The starting design is an 84-residue minibinder with four helices, set against a DUF4258 domain-containing protein from Candidatus Paceibacterota. The target sequence may be a single domain of that protein.

Target: MNRTYKNLVFTKHALERMADRIITQDAIHQIISNPDQSFVNQGNTKFIRTINNRLIHVVATPIENQRWLIISLWVRGEEDRIPLIWQFLTWPFKLIGKILQIFLRYFKN

Starting binder: SLLLLFLLLFLFFFPGYPYLFMKMMEEYEREKEERRRRSLAAFAAVAAMGGPSFAQIYEEDPGYFDRHPGFDDPEETDEWFAAQ

Predicted structure:
Amino acid sequence: MNRTYKNLVFTKHALERMADRIITQDAIHQIISNPDQSFVNQGNTKFIRTINNRLIHVVATPIENQRWLIISLWVRGEEDRIPLIWQFLTWPFKLIGKILQIFLRYFKN
Amino acid sequence: SLLLLFLLLFLFFFPGYPYLFMKMMEEYEREKEERRRRSLAAFAAVAAMGGPSFAQIYEEDPGYFDRHPGFDDPEETDEWFAAQ
């Protein structure tokens, strides 16, 4: 992905988060252009919008030439890549435990 | 019989799976701790009285936020913006 898109400038970490969460630069531009909510603190702005049933938060700061520096972003409920890997690794244990409970009930009856 | 098959499945999968689980847990905790430390460093830079804004920091060192990601912890970031 390019560091720049229209009037947006992306940090390396923002691009990494977008790749991990499958978010396009066009989606980020839509969020900043037409946010559902925005909050400002010390010149930094958090934009919140729902895109395709995903609640996306973007933190940006205005820089020169009417551009936005995208510092960070996340999707509520999808805040950490590791939980997805965790769910995948624990899924077989959950299935085995459920099967064991069924077998134990069968043998007792 | 079913009991023997069940025991064989547990013996085949069980020892390796808890070990992988523990390693993934340790890696996850380490990554979370590093992300928290990076976020605190960014907040400390912003909290410095008379210190530069994020825009000024970017102008002086465009690579600063590649090394020190600001607002990296969603929970702390939401609280920071809600304080207004």

Every structure here is computed, and every effect on binding comes from a model's assessment of the predicted interface, with nothing measured.

Binder helices 1 and 2 lie along a hydrophobic helical stretch of the target that includes Trp86, Leu89 and Phe93. Helix 3 covers the target's strand residues Ile63 and Leu69, and the following loop passes target His13 and Arg17. Helix 4 rests on the strands around target Asn41, Val59 and Trp74. Each step mutates the parent sequence, meaning the best design so far, and is judged against it.

## Step 1: positions 55 and 77

The mutations p.Ala55Arg and p.Thr77Trp enlarge two small binder residues. Ala55 in helix 3 touches target Ile63, and Thr77 in helix 4 touches target Trp74.

Predicted affinity increases greatly, and both mutations enter the parent sequence. Arg55 stays against Ile63, while Trp77 reaches target Asn44 and Val59 as well as Trp74. The broad indole plausibly covers strand surface that threonine cannot, although the two mutations' contributions cannot be separated.

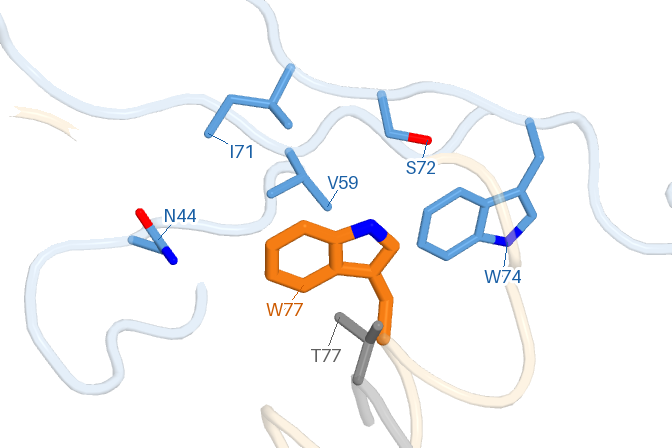
The p.Thr77Trp site, with the old side chain gray, the new one orange, and target residues including Asn44, Val59 and Trp74 blue. In every panel, a dashed line is a polar contact in that particular model; the text goes by what most predictions agree on, which may be fewer bonds.

## Step 2: positions 55 and 77 again

Next, p.Arg55Gln replaces the arginine beside target Ile63, and p.Trp77Ala removes the ring lying on target Asn44, Val59 and Trp74.

The pair is predicted to weaken binding severely and is discarded. The model cannot place the binder reliably, so there are no new contacts to interpret. Lost aromatic packing is a reasonable guess, but Gln55 may contribute.

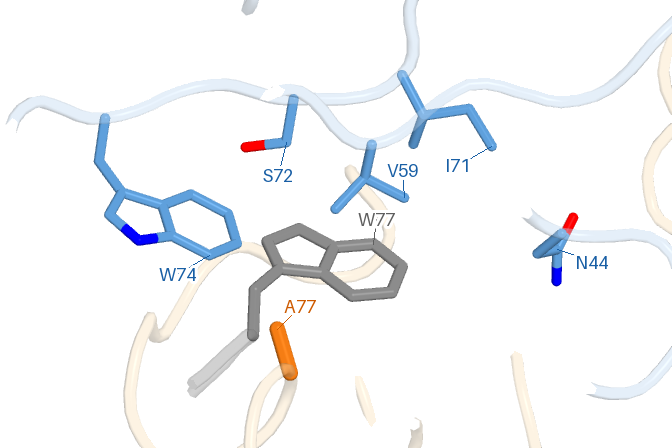
The p.Trp77Ala site with target Asn44, Val59 and Trp74.

## Step 3: positions 17 and 58

In helix 2, p.Tyr17Phe takes the hydroxyl from a ring touching target Phe93. In helix 3, p.Tyr58Ile replaces a ring resting on target Ile63 and Leu69.

By the model, this variant is far less likely to bind, and the parent sequence stands. No dependable pose emerges. A shorter, branched isoleucine may fail to span the patch under Tyr58, though neither mutation is tested alone.

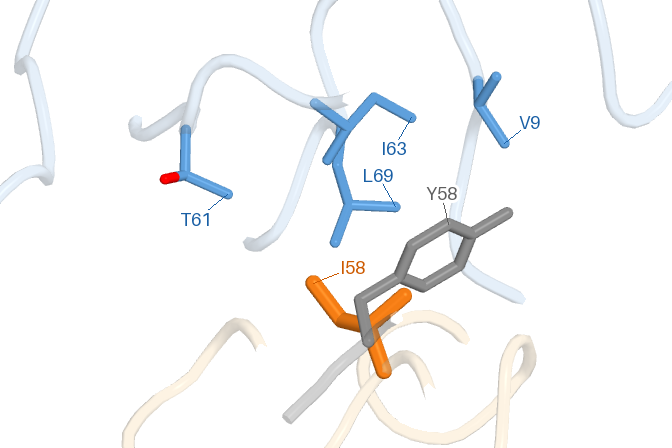
The p.Tyr58Ile variant laid onto the parent's pose, near target Ile63 and Leu69.

## Step 4: positions 14 and 59

The mutation p.Phe14Arg puts a charge on a binder loop position with no stable target contact. Alongside it, p.Glu59Asp shortens a helix 3 acid that grazes target Glu64.

Predicted binding is sharply reduced, so neither is kept. The binder's placement becomes uncertain, and the sparse contacts of the old residues do not explain why.

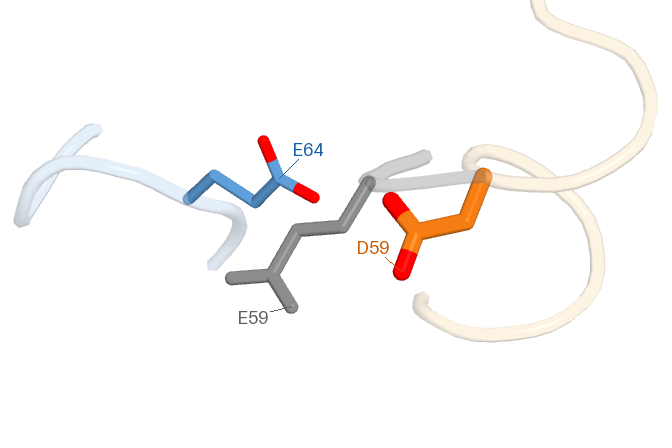
The p.Glu59Asp site beside target Glu64.

## Step 5: positions 55 and 71

Here p.Arg55Met removes the charge beside target Ile63, and p.Phe71His alters a loop residue whose backbone hydrogen-bonds to target Ser72.

Predicted affinity decreases, and the pair is dropped. Met55 touches target Pro62 and Ile63, but His71 loses the backbone bond and only brushes target Ile71 and Ser72. The more polar ring may seat the loop less well.

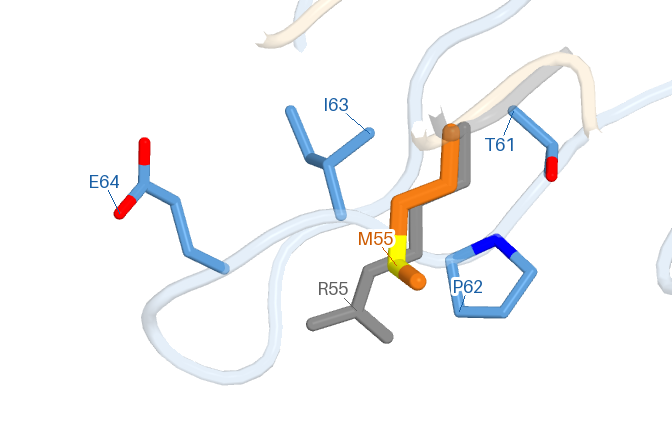
The p.Arg55Met site with target Thr61, Pro62, Ile63 and Glu64.

## Step 6: positions 31 and 77

This step combines p.Glu31Phe, at a helix 2 position with no lasting contact, and p.Trp77Tyr, at the ring covering target Asn44, Val59 and Trp74.

The combination is predicted to impair binding greatly and is set aside. Phe31 skims target Ile82, and Tyr77 meets target Lys46, Val59 and Trp74. The pose shifts, and binder Asp66 and Trp80 lose the bonds from their backbones to target His13 and Asn41. Either mutation could drive this apparently costly movement.

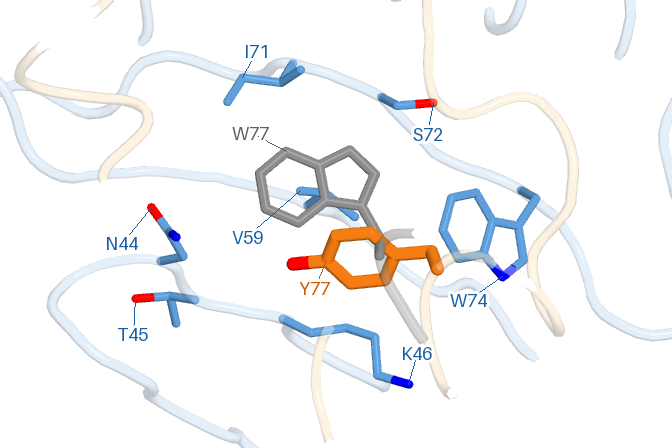
The p.Trp77Tyr site with target Asn44, Lys46, Val59 and Trp74.

## Step 7: positions 17 and 65

One hydroxyl leaves with p.Tyr17Phe, next to target Phe93. Another arrives with p.Phe65Tyr, on a loop ring contacting target Thr11 and Leu69.

Predicted binding is reduced, leaving the parent sequence in place. Phe17 still touches Phe93, whereas Tyr65 keeps Leu69 but loses Thr11. The added hydroxyl may fit poorly there, though the pairing leaves the cause open.

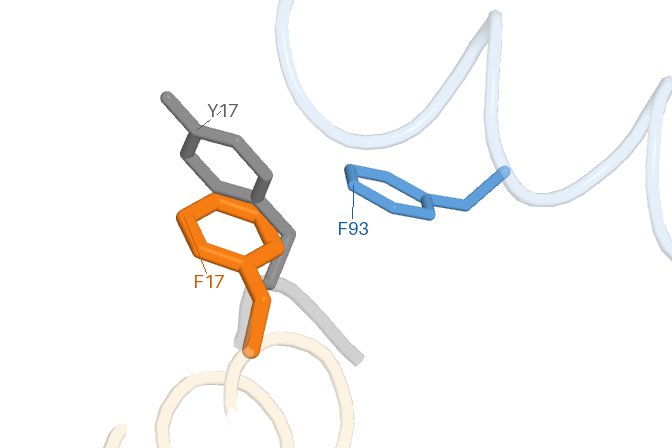
The p.Tyr17Phe site by target Phe93, with the old binder laid onto the new pose.

## Step 8: positions 25 and 31

Both p.Met25Phe and p.Glu31Asp change helix 2 residues that lack a consistent target partner.

Predicted binding is essentially unchanged, and the parent sequence is retained. Neither new side chain engages the target. Binder Tyr17 and Met24 lose contact with target Phe93 and Trp86, respectively, which suggests some tolerance along this helix.

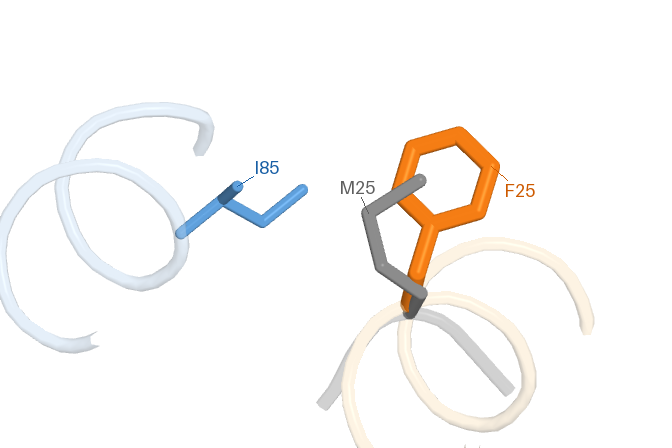
The p.Met25Phe site near target Ile85, with the old binder laid onto the new pose.

## Step 9: positions 76 and 80

In helix 4, p.Glu76Val changes a residue with no regular contact, and p.Trp80Tyr changes one that lies against target Asn41 and Gln42 and hydrogen-bonds with Asn41.

Together they are predicted to strengthen binding, and both join the parent sequence. Val76 stays clear of the target. Tyr80 preserves the Asn41 bonds and trades Gln42 for packing and a hydrogen bond with target Asn44. A phenol seems well suited to this amide-rich patch, although an indirect effect of Val76 is possible.

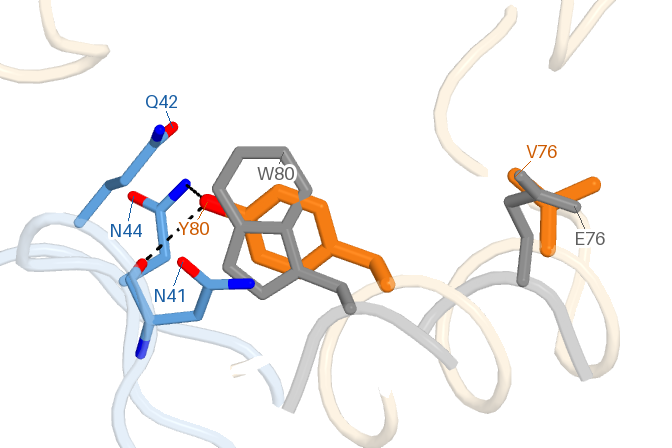
The mutations p.Trp80Tyr and p.Glu76Val with target Asn41, Gln42 and Asn44.

## Step 10: positions 73 and 81

The mutation p.Asp73Glu lengthens a loop acid with no steady partner. With it, p.Phe81Gly removes a helix 4 ring nestled among target Phe39, Val40, Asn41, Asn44, Thr45, Lys46 and Val59.

Predicted affinity decreases steeply, and the variant is discarded. Glu73 finds no partner, Gly81 scarcely reaches Phe39, and binder Tyr80 loses its bond to Asn44. Glycine probably leaves the pocket empty and may also loosen the helix.

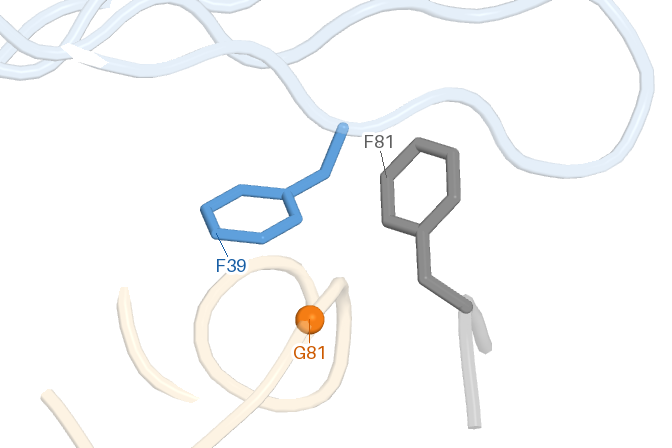
The p.Phe81Gly site by target Phe39, with the old binder laid onto the new pose.

## Step 11: positions 9 and 21

In helix 1, p.Leu9Met alters a residue without stable contacts. In helix 2, p.Phe21Tyr adds a hydroxyl to a ring touching target Trp86 and Leu89.

By the model, the variant is about as likely to bind as the parent sequence, which stays. Met9 remains unengaged, and Tyr21 retains only Trp86. An aromatic contact there may be sufficient.

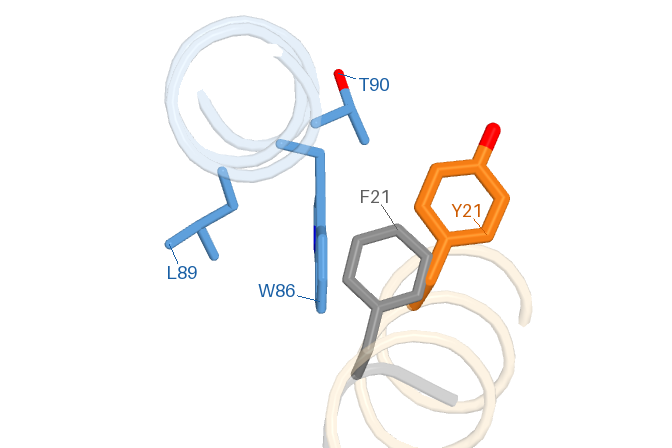
The p.Phe21Tyr site with target Trp86, Leu89 and Thr90.

## Step 12: positions 31 and 84

The mutation p.Glu31Arg reverses a helix 2 charge that has no target partner. Meanwhile, p.Gln84Ala trims the binder's terminal residue, which lightly touches target Phe39, Val40 and Asn41.

Predicted affinity holds roughly level, and neither is adopted. Ala84 settles against Asn41 and Arg31 makes no lasting contact, suggesting that both positions are peripheral.

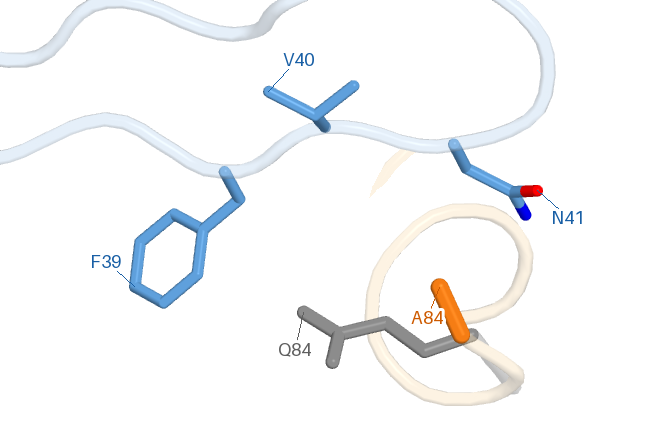
The p.Gln84Ala site with target Phe39, Val40 and Asn41.

## Step 13: positions 74 and 81

In helix 4, p.Pro74Phe replaces the proline against target Trp74 and Glu79, while p.Phe81Met replaces the ring in the pocket between target Phe39 and Val59.

Predicted binding is greatly reduced, so the parent sequence stands. Binder Phe74 touches target Trp74 and Arg76. Met81 gains a backbone bond to target Asn41 but packs only against Asn41 and Asn44. Salt bridges from binder Asp72 to target Arg17 and binder Asp78 to target Arg76 disappear. Both an underfilled pocket and disturbed charge pairing may contribute.

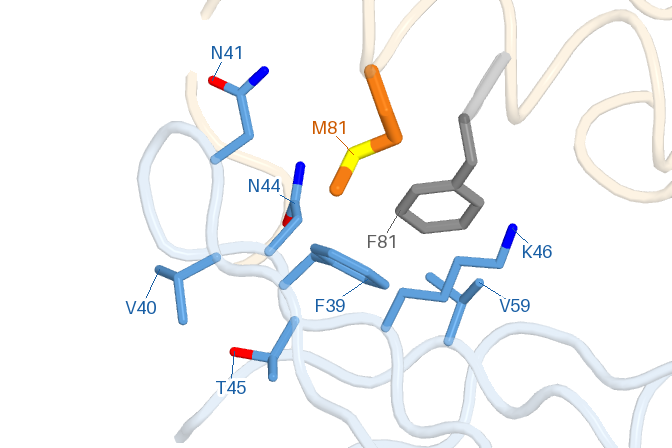
The p.Phe81Met site with target Phe39, Asn41, Asn44, Lys46 and Val59.

## Step 14: positions 21 and 80

Two binder rings are replaced: p.Phe21Val acts beside target Trp86 and Leu89, and p.Tyr80Gln beside target Asn41 and Asn44.

The pair is predicted to weaken binding and is not kept. Val21 loses steady contact, and Gln80 retains only its backbone bond to Asn41. Glutamine can form hydrogen bonds, but it may lack the reach and flat surface that tyrosine supplies. Either loss could matter.

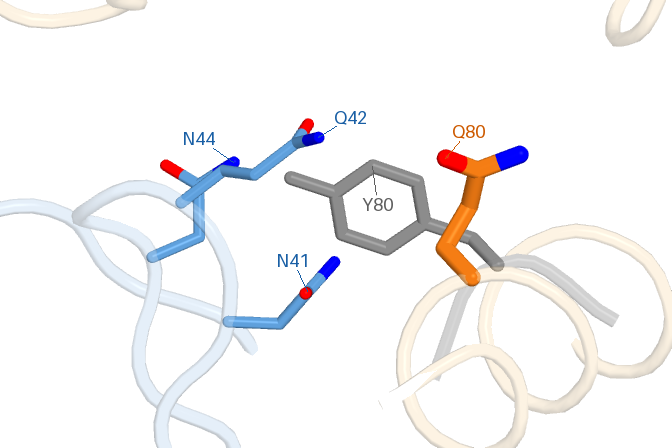
The p.Tyr80Gln site with target Asn41, Gln42 and Asn44.

## Step 15: positions 65 and 81

With p.Phe65Asn, the loop residue on target Leu69 becomes small and polar. It accompanies p.Phe81Met in the pocket lined by target Phe39 and Val59.

The model finds this variant much less likely to bind, and it is dropped. No reliable arrangement is predicted. Removing aromatic packing at two separate sites plausibly leaves the binder poorly anchored.

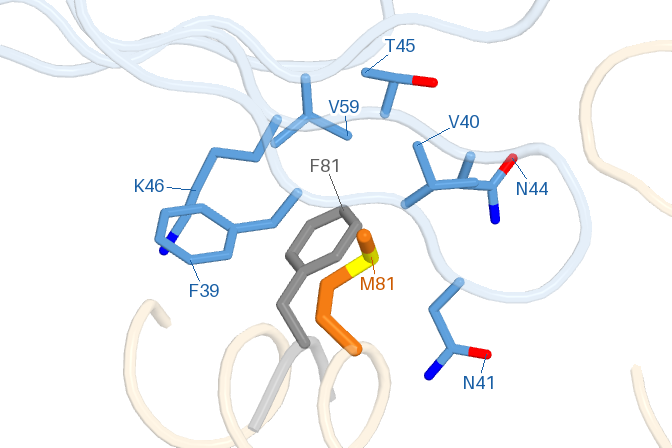
The p.Phe81Met variant laid onto the parent's pose, among target Phe39, Asn41, Lys46 and Val59.

## Step 16: positions 35 and 74

The mutation p.Arg35Met neutralizes a helix 2 residue salt-bridged to target Asp80, and p.Pro74Ser replaces the proline touching target Trp74 and Glu79.

Predicted affinity decreases, and neither carries forward. Met35 has no stable partner, and Ser74 keeps only Trp74. Binder Tyr28 also leaves Asp80, and binder Asp72 loses its bridge to target Arg17. That bridge disappears in both variants lacking Pro74, so the rigid proline may help position the preceding loop.

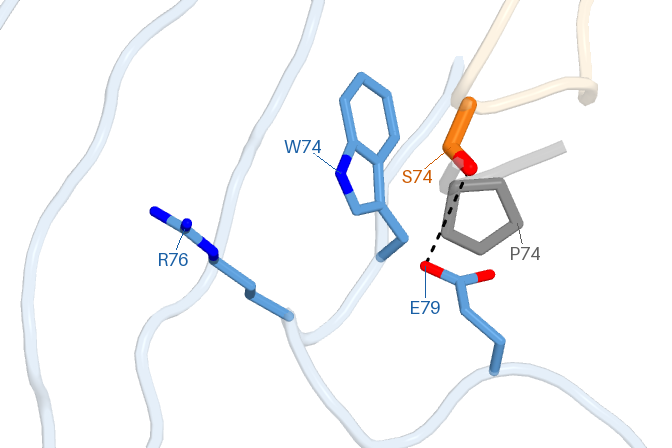
The p.Pro74Ser site with target Trp74, Arg76 and Glu79.

## Step 17: positions 69 and 78

Tyrosine enters twice: p.Pro69Tyr changes the loop proline against target His13, and p.Asp78Tyr changes the helix 4 acid paired with target Lys46 and Arg76.

These mutations are predicted to impair binding severely and are discarded. The pose is too uncertain to read. A neutral ring cannot replace the salt bridges of Asp78, which is a likely cause, though bulk at position 69 could also interfere.

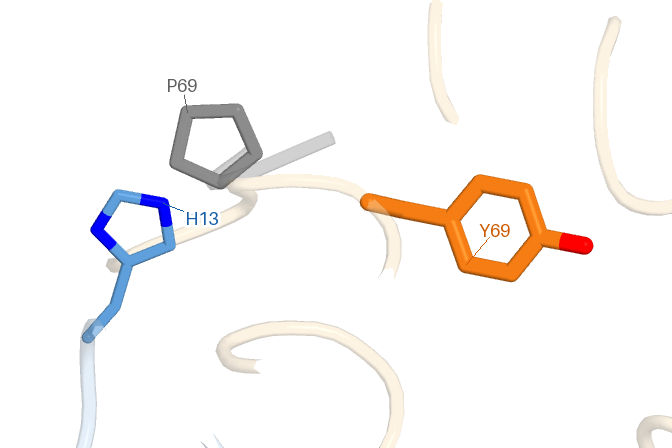
The p.Pro69Tyr variant laid onto the parent's pose, beside target His13.

## Step 18: positions 17 and 69

Binder Tyr17 now touches target Leu89 and Phe93 and hydrogen-bonds to the Leu89 backbone. Here p.Tyr17Phe is paired with p.Pro69His, next to target His13.

Predicted binding is about unchanged, so the parent sequence remains. Phe17 keeps the packing without the bond, while His69 both touches and hydrogen-bonds to His13. Either the hydroxyl matters little or the new bond offsets its loss.

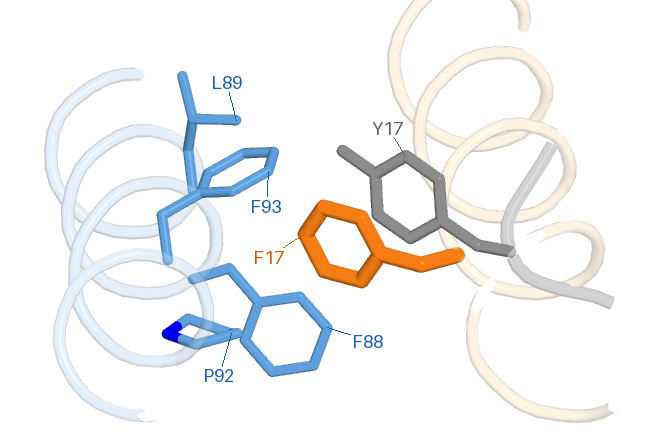
The p.Tyr17Phe site near target Leu89 and Phe93, with the old binder laid onto the new pose.

## Step 19: positions 77 and 80

In helix 4, p.Trp77Tyr shrinks the ring on target Val59 and Trp74, and p.Tyr80Ile replaces the phenol that engages target Asn41 and Asn44.

Predicted affinity decreases greatly, and the pair is rejected. Tyr77 touches target Val59, Ser72 and Trp74. Ile80 keeps its packing and backbone bond with Asn41 but loses the side-chain hydrogen bonds and all contact with Asn44. Lost polar bonding and a smaller ring at position 77 may both be responsible.

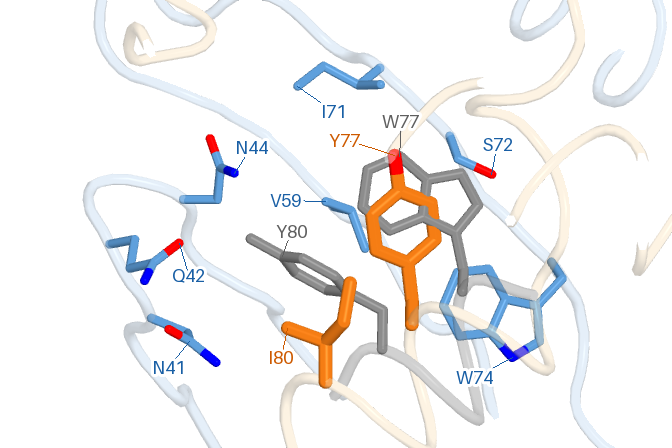
The mutations p.Trp77Tyr and p.Tyr80Ile with target Asn41, Asn44, Val59 and Trp74.

## The resulting design

The best design overall comes from step 9 and carries p.Ala55Arg, p.Glu76Val, p.Thr77Trp and p.Trp80Tyr. Its predicted binding is greatly improved over the start, and its interface is modelled with confidence.

Final binder: SLLLLFLLLFLFFFPGYPYLFMKMMEEYEREKEERRRRSLAAFAAVAAMGGPSFRQIYEEDPGYFDRHPGFDDPEVWDEYFAAQ

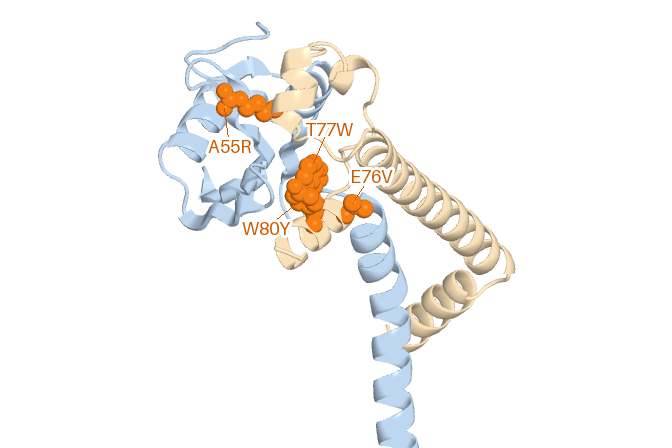
The whole final complex, with the target pale blue, the binder pale orange, and side chains that differ from the start as orange spheres.

## What this target wants

The predictions favor an aromatic face on binder helix 4, set against the target's strands. Trp77 offers a broad ring to target Val59 and Trp74, Tyr80 combines packing with hydrogen bonds at target Asn41 and Asn44, and Phe81 fills the pocket by target Phe39. Nearby, they favor keeping binder Tyr58 and Phe65 over the hydrophobic patch of target Ile63 and Leu69, with Arg55 alongside and Phe71 in the loop.

Complementary charges surround this packing: binder Asp78 meets target Lys46 and Arg76, binder Asp72 meets target Arg17, and binder Arg35 meets target Asp80. Binder Pro74 may support that geometry. Against the target's helical stretch, binder positions 17 and 21 appear to accept either phenylalanine or tyrosine.

Because the mutations come in pairs, these individual roles remain inferences. Taken together, the predictions argue against shrinking the final rings at binder positions 77, 80 and 81, making Phe65 or Phe71 more polar, replacing Pro74, or removing the charges that pair with the target.